Q: The target is a bacterial HIT domain-containing protein: MTERREWMPRAEWDALVRGEGCPLCVEVAALESVNTYGHTIADLRLSRLRLASNQSVRGYCVLICSKHVREPYELSGKDRRAFFEEMMQAGQALESVFQSIKMNFEILGNAVPHLHCHIIPRYYGDRAPGLPIHPDEEVVHLTVEEYEQQVASIRSTL

The starting design is a 78-residue minibinder: MKKFRAKIKFDGKSYAALLIFDDDEDDDDLITLYARFYNMKTGKAYVKNFKYDKKEIEKLSDEELKKKAIEAVKKALQ

In silico complex, binder last:
């Protein structure tokens, strides 16, 4: 289900852009590997790869930049290339583990202006042919053992 | 680049921090410490950057770098 959302107050948005109260800054600084949003698969050079708690799309992950920037072009050329390569590394690992037929990479950030990429495997016959999938439209949670197995499989393939 | 995570206690409060030493984007003789930290009770977050002489940083062990970064965060909290 989708409802029309309102933008947060402008001052709140501007504070998030500066990194104040940014939940993704909190996540990449966290010592714990599991939270309500997912399970840490790996810390790469410039990112943290998270297996999303919601697995309505099997293998859905989020790659979160370790540095707080709003847009990818705010990174230095060196760092921007590193982040892109880590997106590719993650996508290849997911394809290998889940045998997807396509990978969707979505850099959004309309709620949290901290660079992150949704990495969404697509399967033949899935629910949105020709269209992007909204992974939070439906909710599917796994067992603890299933999350652990998926994390281990993806991690070993990185 | 070197990344550290730390729990920092300052003035009775606890902060979680991500601390990154990396080459400076504009000056080949500098290293930048990118410090992101937040108050674990309130969730208030801070973004601070510090610059150091590369020669100073290159001589330090990982343990020394982490201590240096923690002290920089504590200074910023004062």
């Amino acid at each position: 289900m989708t409802e029309r959302r309102e933008w947060m107050p402008r001052a709140e948005w501007d504070a998030l852009v500066r990194g104040e109260g940014c939940p993704l800054c909190v996540e990449v600084a966290a010592l714990e590997s599991v939270n309500t949003y997912g399970h840490t698969i790996a810390d790469l050079r410039l990112s943290r790869l998270r297996l999303a708690s919601n697995q309505s799309v099997r293998g859905y992950c989020v790659l979160i930049c370790s540095k707080h920037v709003r847009e990818p072009y705010e990174l230095s050329g060196k760092d921007r290339r590193a982040f892109f390569e880590e997106m590719m590394q993650a996508g290849q690992a997911l394809e290998s583990v889940f045998q997807s037929i396509k990978m969707n990479f979505e850099i959004l950030g309309n709620a949290v202006p901290h660079l992150h990429c949704h990495i969404i495997p697509r399967y033949y016959g899935d629910r949105a042919p020709g269209l992007p999938i909204h992974p939070d439209e439906e909710v599917v949670h796994l067992t603890v053992e299933e999350y652990e197995q998926q994390v281990a499989s993806i991690r070993s393939t990185l | 680049m070197k990344k550290f995570r730390a729990k920092i206690k300052f003035d009775g409060k606890s902060y979680a921090a991500l601390l990154i030493f990396d080459d400076d984007e504009d000056d080949d003789d500098l290293i930048t410490l990118y410090a992101r930290f937040y108050n674990m009770k309130t969730g208030k977050a801070y973004v601070k950057n510090f610059k150091y002489d590369k020669k100073e940083i290159e001589k330090l062990s990982d343990e020394e770098l982490k201590k240096k970064a923690i002290e920089a965060v504590k200074k910023a909290l004062q």

How does it sit?

A: All structures and outcomes here are computed, and none rests on a binding measurement. The binder lays four strands against the target's loops and short helices. Its first strand reaches target V28 and D43 to R45, the second and third cover V26 to A29 and S66 to H68, and the fourth meets the loop around G19.

Q: What does the first round do, with K to W at position 3 and A to D at position 45?

A: Binder K3 hydrogen-bonds to target S66 and the backbone of L44 and R45, while A45 grazes the target's G19 to C22 loop. The pair is predicted to destabilize the complex, and no reliable pose emerges. Tryptophan probably cannot replace lysine's bonds, and aspartate may be repelled by target E20.

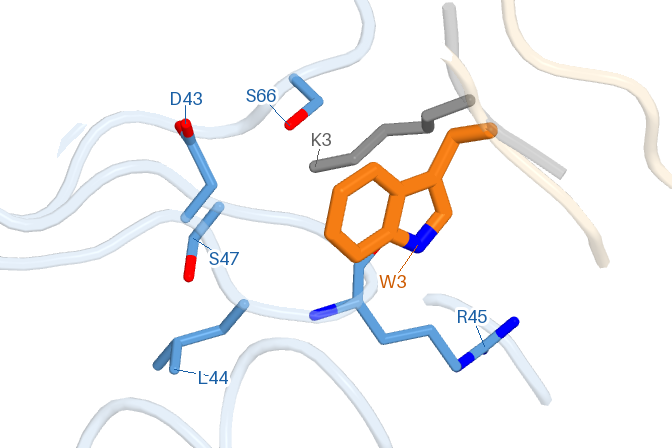
K to W at position 3 near target L44, R45 and S66, with the old side chain gray, the new one orange and target residues blue. Dashes in these pictures mark polar contacts in a single prediction; the text goes by what most predictions agree on, which may be fewer bonds.

Q: And D to V at position 22, with V to I at position 47?

A: Binder D22 forms a salt bridge with target K67, though it also lies near the like-charged D79. Binder V47 rests against target G19. The predicted effect is negative, leaving the binder's placement uncertain. Losing the salt bridge is a plausible cause, but the changes are not separated.

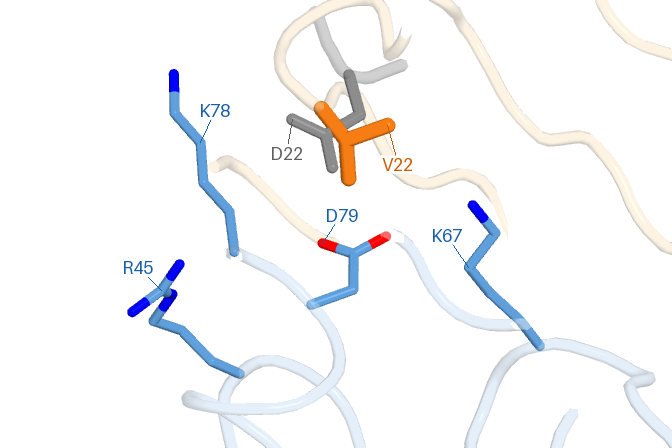
D to V at position 22, beside target R45, K67, K78 and D79.

Q: What about V to E at position 47 alone?

A: This replaces the valine touching target G19, and the predicted effect is neutral, so the working design stays. The glutamate finds no lasting partner. Elsewhere, binder K3 trades its backbone bond from target R45 to S47, binder R5 reaches target A29, and binder D22 pairs with target R45. Valine's contact seems dispensable, or is offset by these shifts.

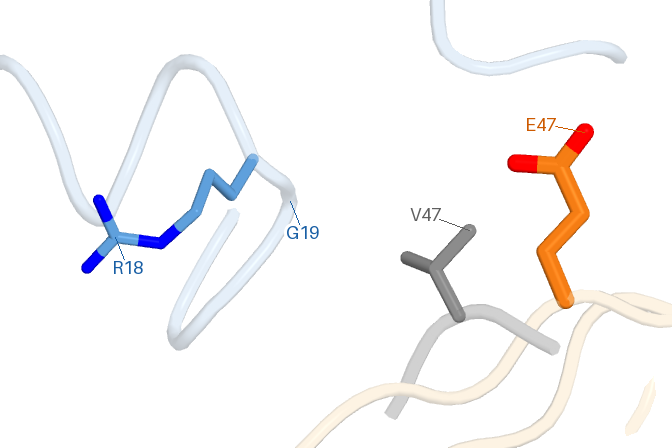
V to E at position 47, near target R18 and G19.

Q: Next come M to P at position 1, L to M at position 18 and Y to F at position 34.

A: The old residues lie against target R45, against V28, A29 and S66, and against K67, respectively. Together the changes are predicted to destabilize the complex. With no dependable pose, it is unclear which one matters.

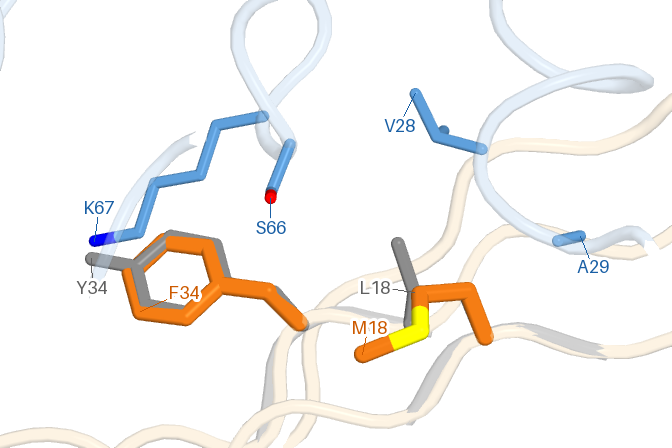
L to M at position 18 and Y to F at position 34, overlaid on the earlier pose by target V28, A29, S66 and K67.

Q: What happens with only D to N at position 22?

A: The aspartate pairs with target K67. The predicted effect is negative, and the binder has no settled position. Asparagine keeps roughly the same shape without the charge, suggesting that attraction to K67 outweighs repulsion from target D79.

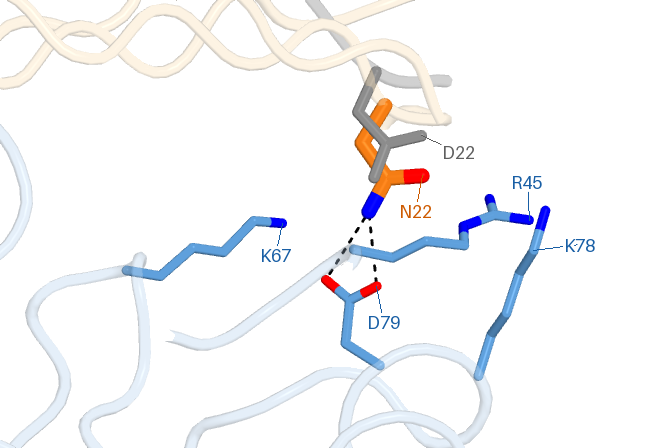
D to N at position 22, among target R45, K67, K78 and D79.

Q: How about L to D at position 18 and Y to L at position 38?

A: Binder L18 covers target V28, A29 and S66, and Y38 covers V26 and A29. This round is predicted to destabilize the complex and yields no trustworthy pose. Burying a charge on that largely nonpolar patch is probably costly, and leucine may cover less of it than tyrosine.

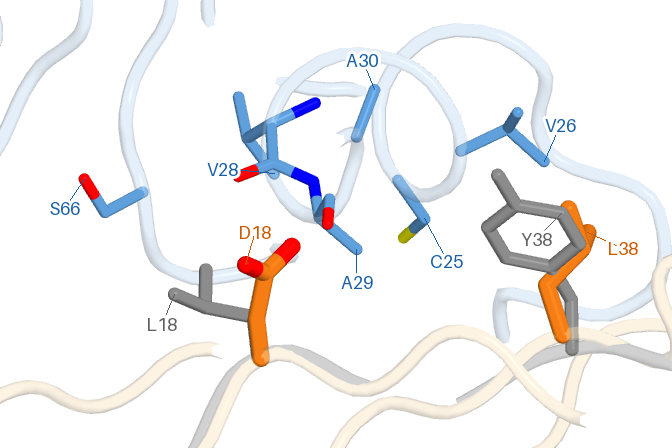
L to D at position 18 and Y to L at position 38, overlaid on the earlier pose near target V26, V28 and A29.

Q: And R to M at position 5, A to K at position 17 and I to L at position 20?

A: Binder R5 bonds to the backbone of target V28, touches L31 and forms a salt bridge with D43, despite the nearby R48. Binder A17 brushes target A29, and I20 meets S66 and K67. The predicted effect is negative, with the docking unresolved. Methionine cannot supply arginine's polar bonds, which may be part of the reason.

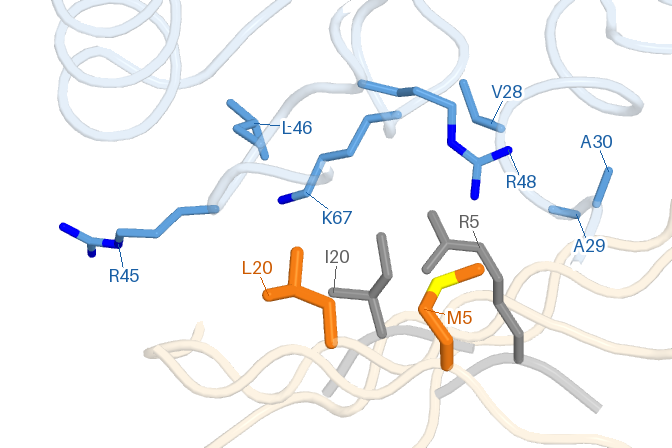
R to M at position 5 and I to L at position 20, with target V28, R48 and K67.

Q: What follows from K to E at position 7, S to T at position 14 and Y to H at position 34?

A: Only Y34 has a steady contact, with target K67. The set is predicted to stabilize the complex and becomes the working design. Binder H34 keeps that contact, E7 reaches target L31, and T14 stays out of the interface. Binder A45 gains a backbone-to-backbone hydrogen bond with target G21, and V47 reaches H68. A closer fit of the fourth strand may explain the gain, though no single change can claim it.

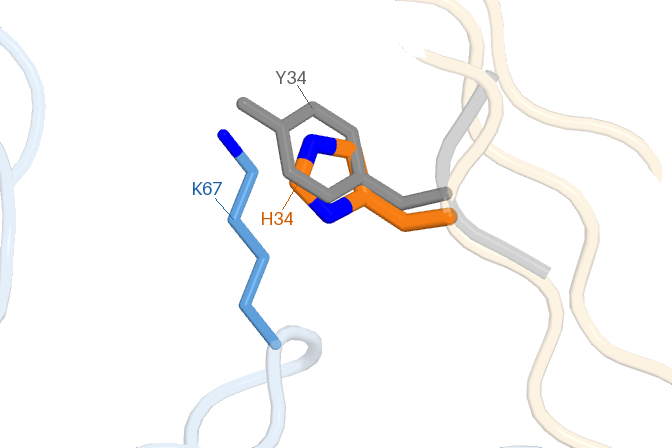
Y to H at position 34, beside target K67.

Q: What about R to Q at position 36?

A: The arginine leans on target H68. Replacing it is predicted to stabilize the complex greatly, and the change is kept. Glutamine nestles against target C25, K67 and H68 and hydrogen-bonds to the backbone of S66 and H68. Its shorter, neutral side chain can both donate and accept hydrogen bonds, which likely suits this exposed backbone. It also removes a positive charge near target K67.

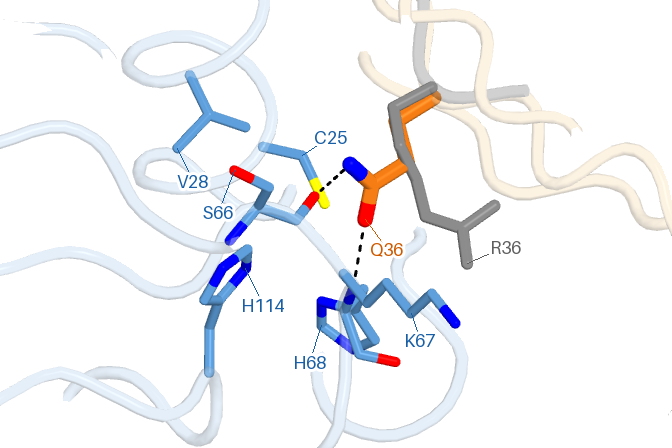
R to Q at position 36, among target C25, S66, K67 and H68.

Q: Then L to I at position 18, H to I at position 34 and Q to R at position 36?

A: Binder L18 sits on target V28, A29 and S66, H34 touches K67, and Q36 holds the backbone bonds just described. The predicted effect is strongly negative, without a credible pose. Undoing the glutamine is the likeliest cause, although both isoleucines may contribute.

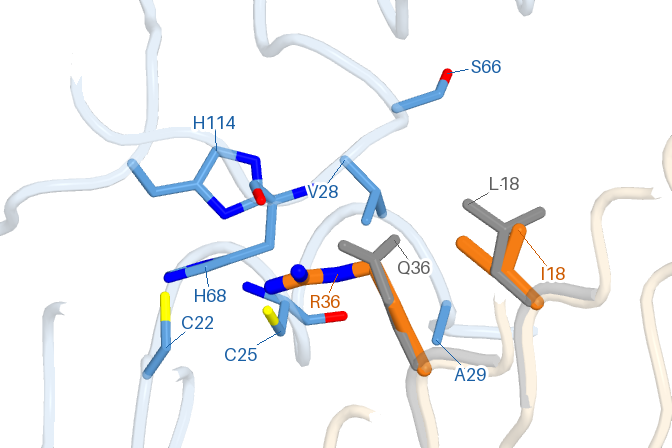
Q to R at position 36 and L to I at position 18, overlaid on the earlier pose by target C25, V28, S66 and H68.

Q: How do K to R at position 3, R to I at position 5 and A to V at position 17 fare?

A: Binder K3 bonds to target L44, R45 and S66, R5 bonds to V28 and D43, and A17 skims A29. The trio is predicted to destabilize the complex severely, and no clear arrangement appears. Isoleucine cannot form R5's bonds, and arginine may fit lysine's site poorly.

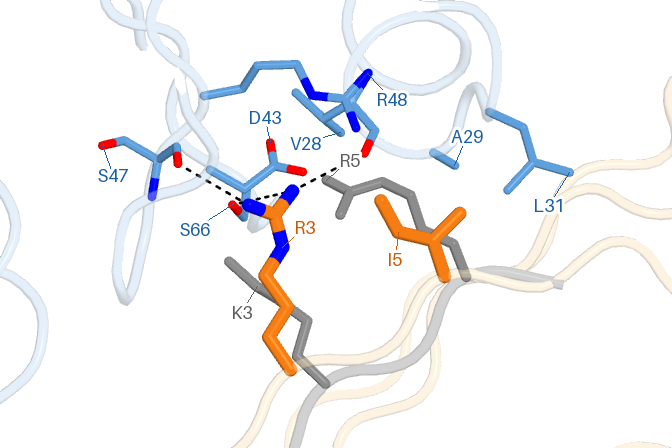
K to R at position 3 and R to I at position 5, near target V28, D43 and S66.

Q: And R to F at position 5, E to N at position 7 and E to F at position 25?

A: Binder R5 links target V28 and D43, E7 touches L31, and E25 hydrogen-bonds to S76. The predicted effect is large and negative. Binder F5 lies against target A29 and L31, N7 only grazes L31, F25 covers L75 and S76, and H34 gains a bond to the H68 backbone. The new nonpolar contacts apparently fail to repay the lost polar ones.

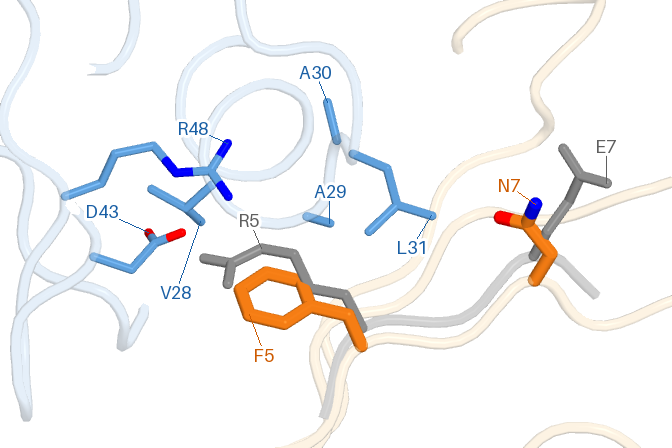
R to F at position 5 and E to N at position 7, by target V28, A29, L31 and D43.

Q: What of A to Q at position 17 with D to E at position 22?

A: Binder A17 lightly touches target A29, and D22 pairs with K67. These changes are predicted to destabilize the complex sharply, leaving the pose in doubt. Glutamate retains the charge, so either its extra length or the larger residue at 17 may be responsible.

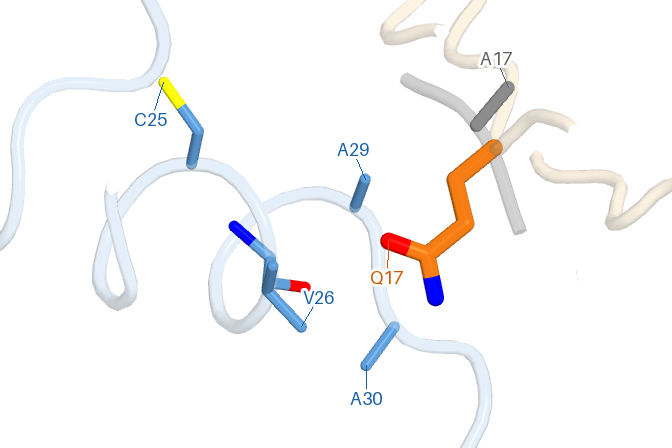
A to Q at position 17, near target C25, V26, A29 and A30.

Q: Suppose R to K at position 5 joins G to A at position 43 and A to V at position 45.

A: Binder R5 bonds to target V28 and D43, G43 brushes V26, and A45 sits against G21, backbone bonded to backbone. The predicted effect is strongly negative, with no firm placement. Added bulk may crowd the target's loop, and lysine may not span both of arginine's partners.

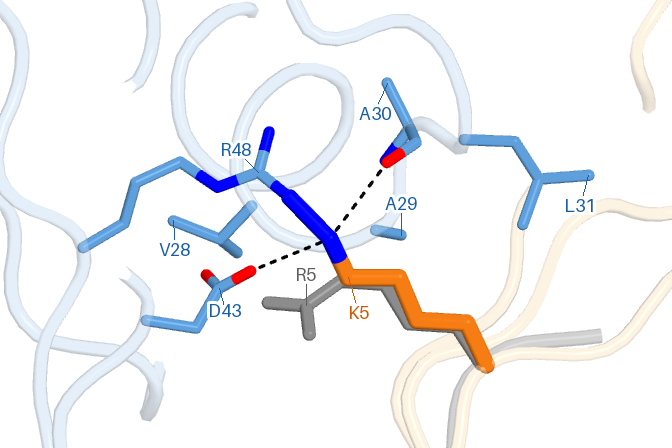
R to K at position 5, with target V28, D43 and R48.

Q: What if R to K at position 5 comes with Q to N at position 36 and Y to I at position 38?

A: Besides R5's bonds, this involves Q36's hold on the backbone of target S66 and H68, and Y38's cover of V26, A29 and A30. It is predicted to destabilize the complex greatly, and the pose is unreliable. All three side chains get shorter and may fall short of their partners.

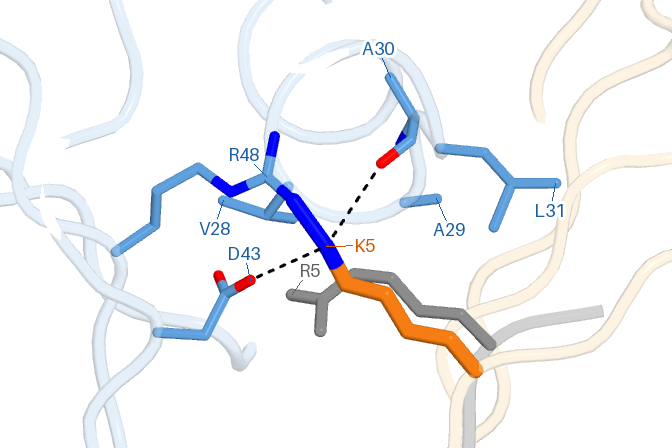
R to K at position 5, beside target V28, L31 and D43.

Q: And A to M at position 17, H to Y at position 34 and V to I at position 47?

A: Binder A17 skims target A29, H34 meets K67, and V47 touches G19 and H68. The predicted effect is again large and negative. Binder M17 still only skims A29, Y34 adds a bond to the H68 backbone, and I47 loses G19. Binder D22 switches from target K67 to K78, while I20 and Q36 lose their contact and bond with S66. Despite new contacts from binder R5 and G43, the central grip seems to slip.

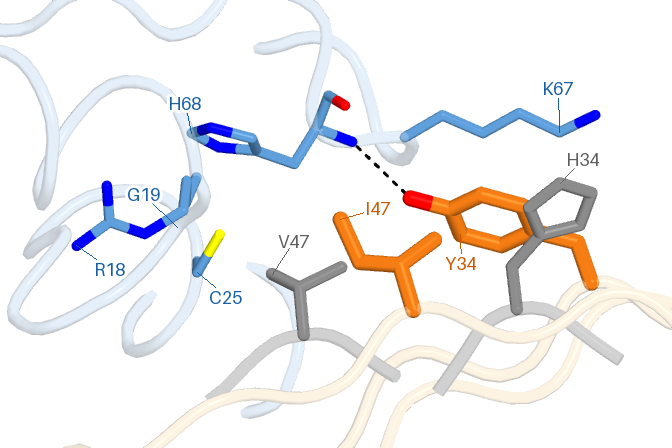
V to I at position 47 and H to Y at position 34, near target G19, K67 and H68.

Q: What about H to Y at position 34 with A to G at position 69?

A: Binder H34 touches target K67, while A69, in the binder's second helix, has no regular target contact. The pair is predicted to stabilize the complex and is kept. Tyrosine still meets K67 and glycine touches nothing on the target, so the contacts do not explain the gain. It does suggest that tyrosine alone did not cause the previous round's loss.

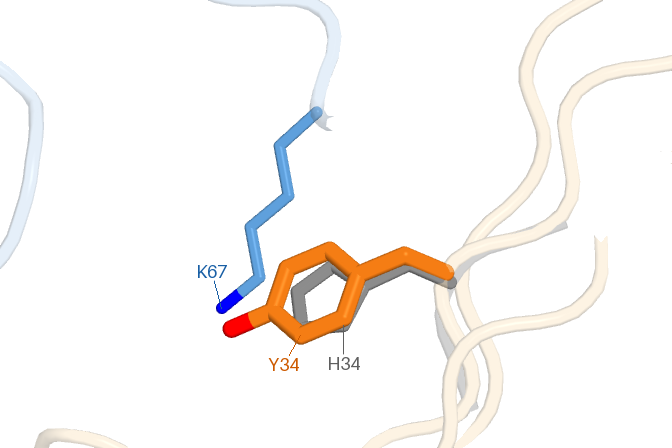
H to Y at position 34, next to target K67.

Q: Which design comes out best?

A: That working design, which is predicted to form a far more stable complex than the start, with a confidently modelled interface: MKKFRAEIKFDGKTYAALLIFDDDEDDDDLITLYAQFYNMKTGKAYVKNFKYDKKEIEKLSDEELKKKGIEAVKKALQ

It carries K to E at position 7, S to T at position 14, R to Q at position 36 and A to G at position 69. Position 34 is back to tyrosine.

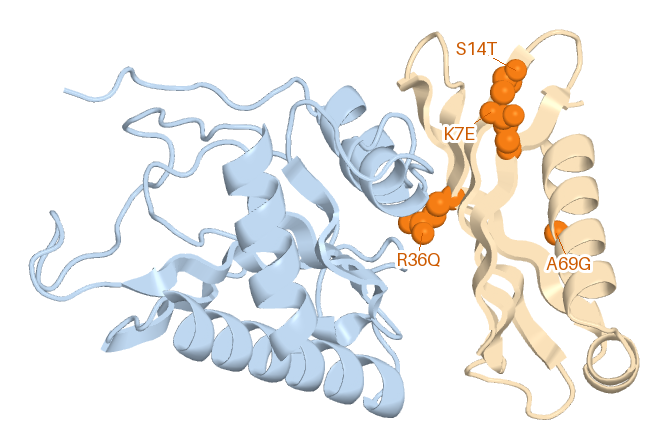
The final complex, with the target pale blue, the binder pale orange and side chains that differ from the start as orange spheres.

Q: What does this target want from a binder?

A: The predictions favor glutamine at binder position 36, bonding to the backbone of target S66 and H68, and aspartate at 22, paired with target K67. Single changes support both. With less direct evidence, they favor lysine at 3 for the target's L44 and R45 backbone, and arginine at 5 for its V28 backbone and D43. Binder L18, I20 and Y38 supply nonpolar cover over target V26 to A30, S66 and K67. Position 34 accepts tyrosine or histidine, and a small residue at 45 lets the backbone meet target G21.

The predictions argue against arginine at 36 and against removing the charge at 22. Replacing R5, even with lysine, or enlarging A17 also fares poorly, although those changes only appear alongside others.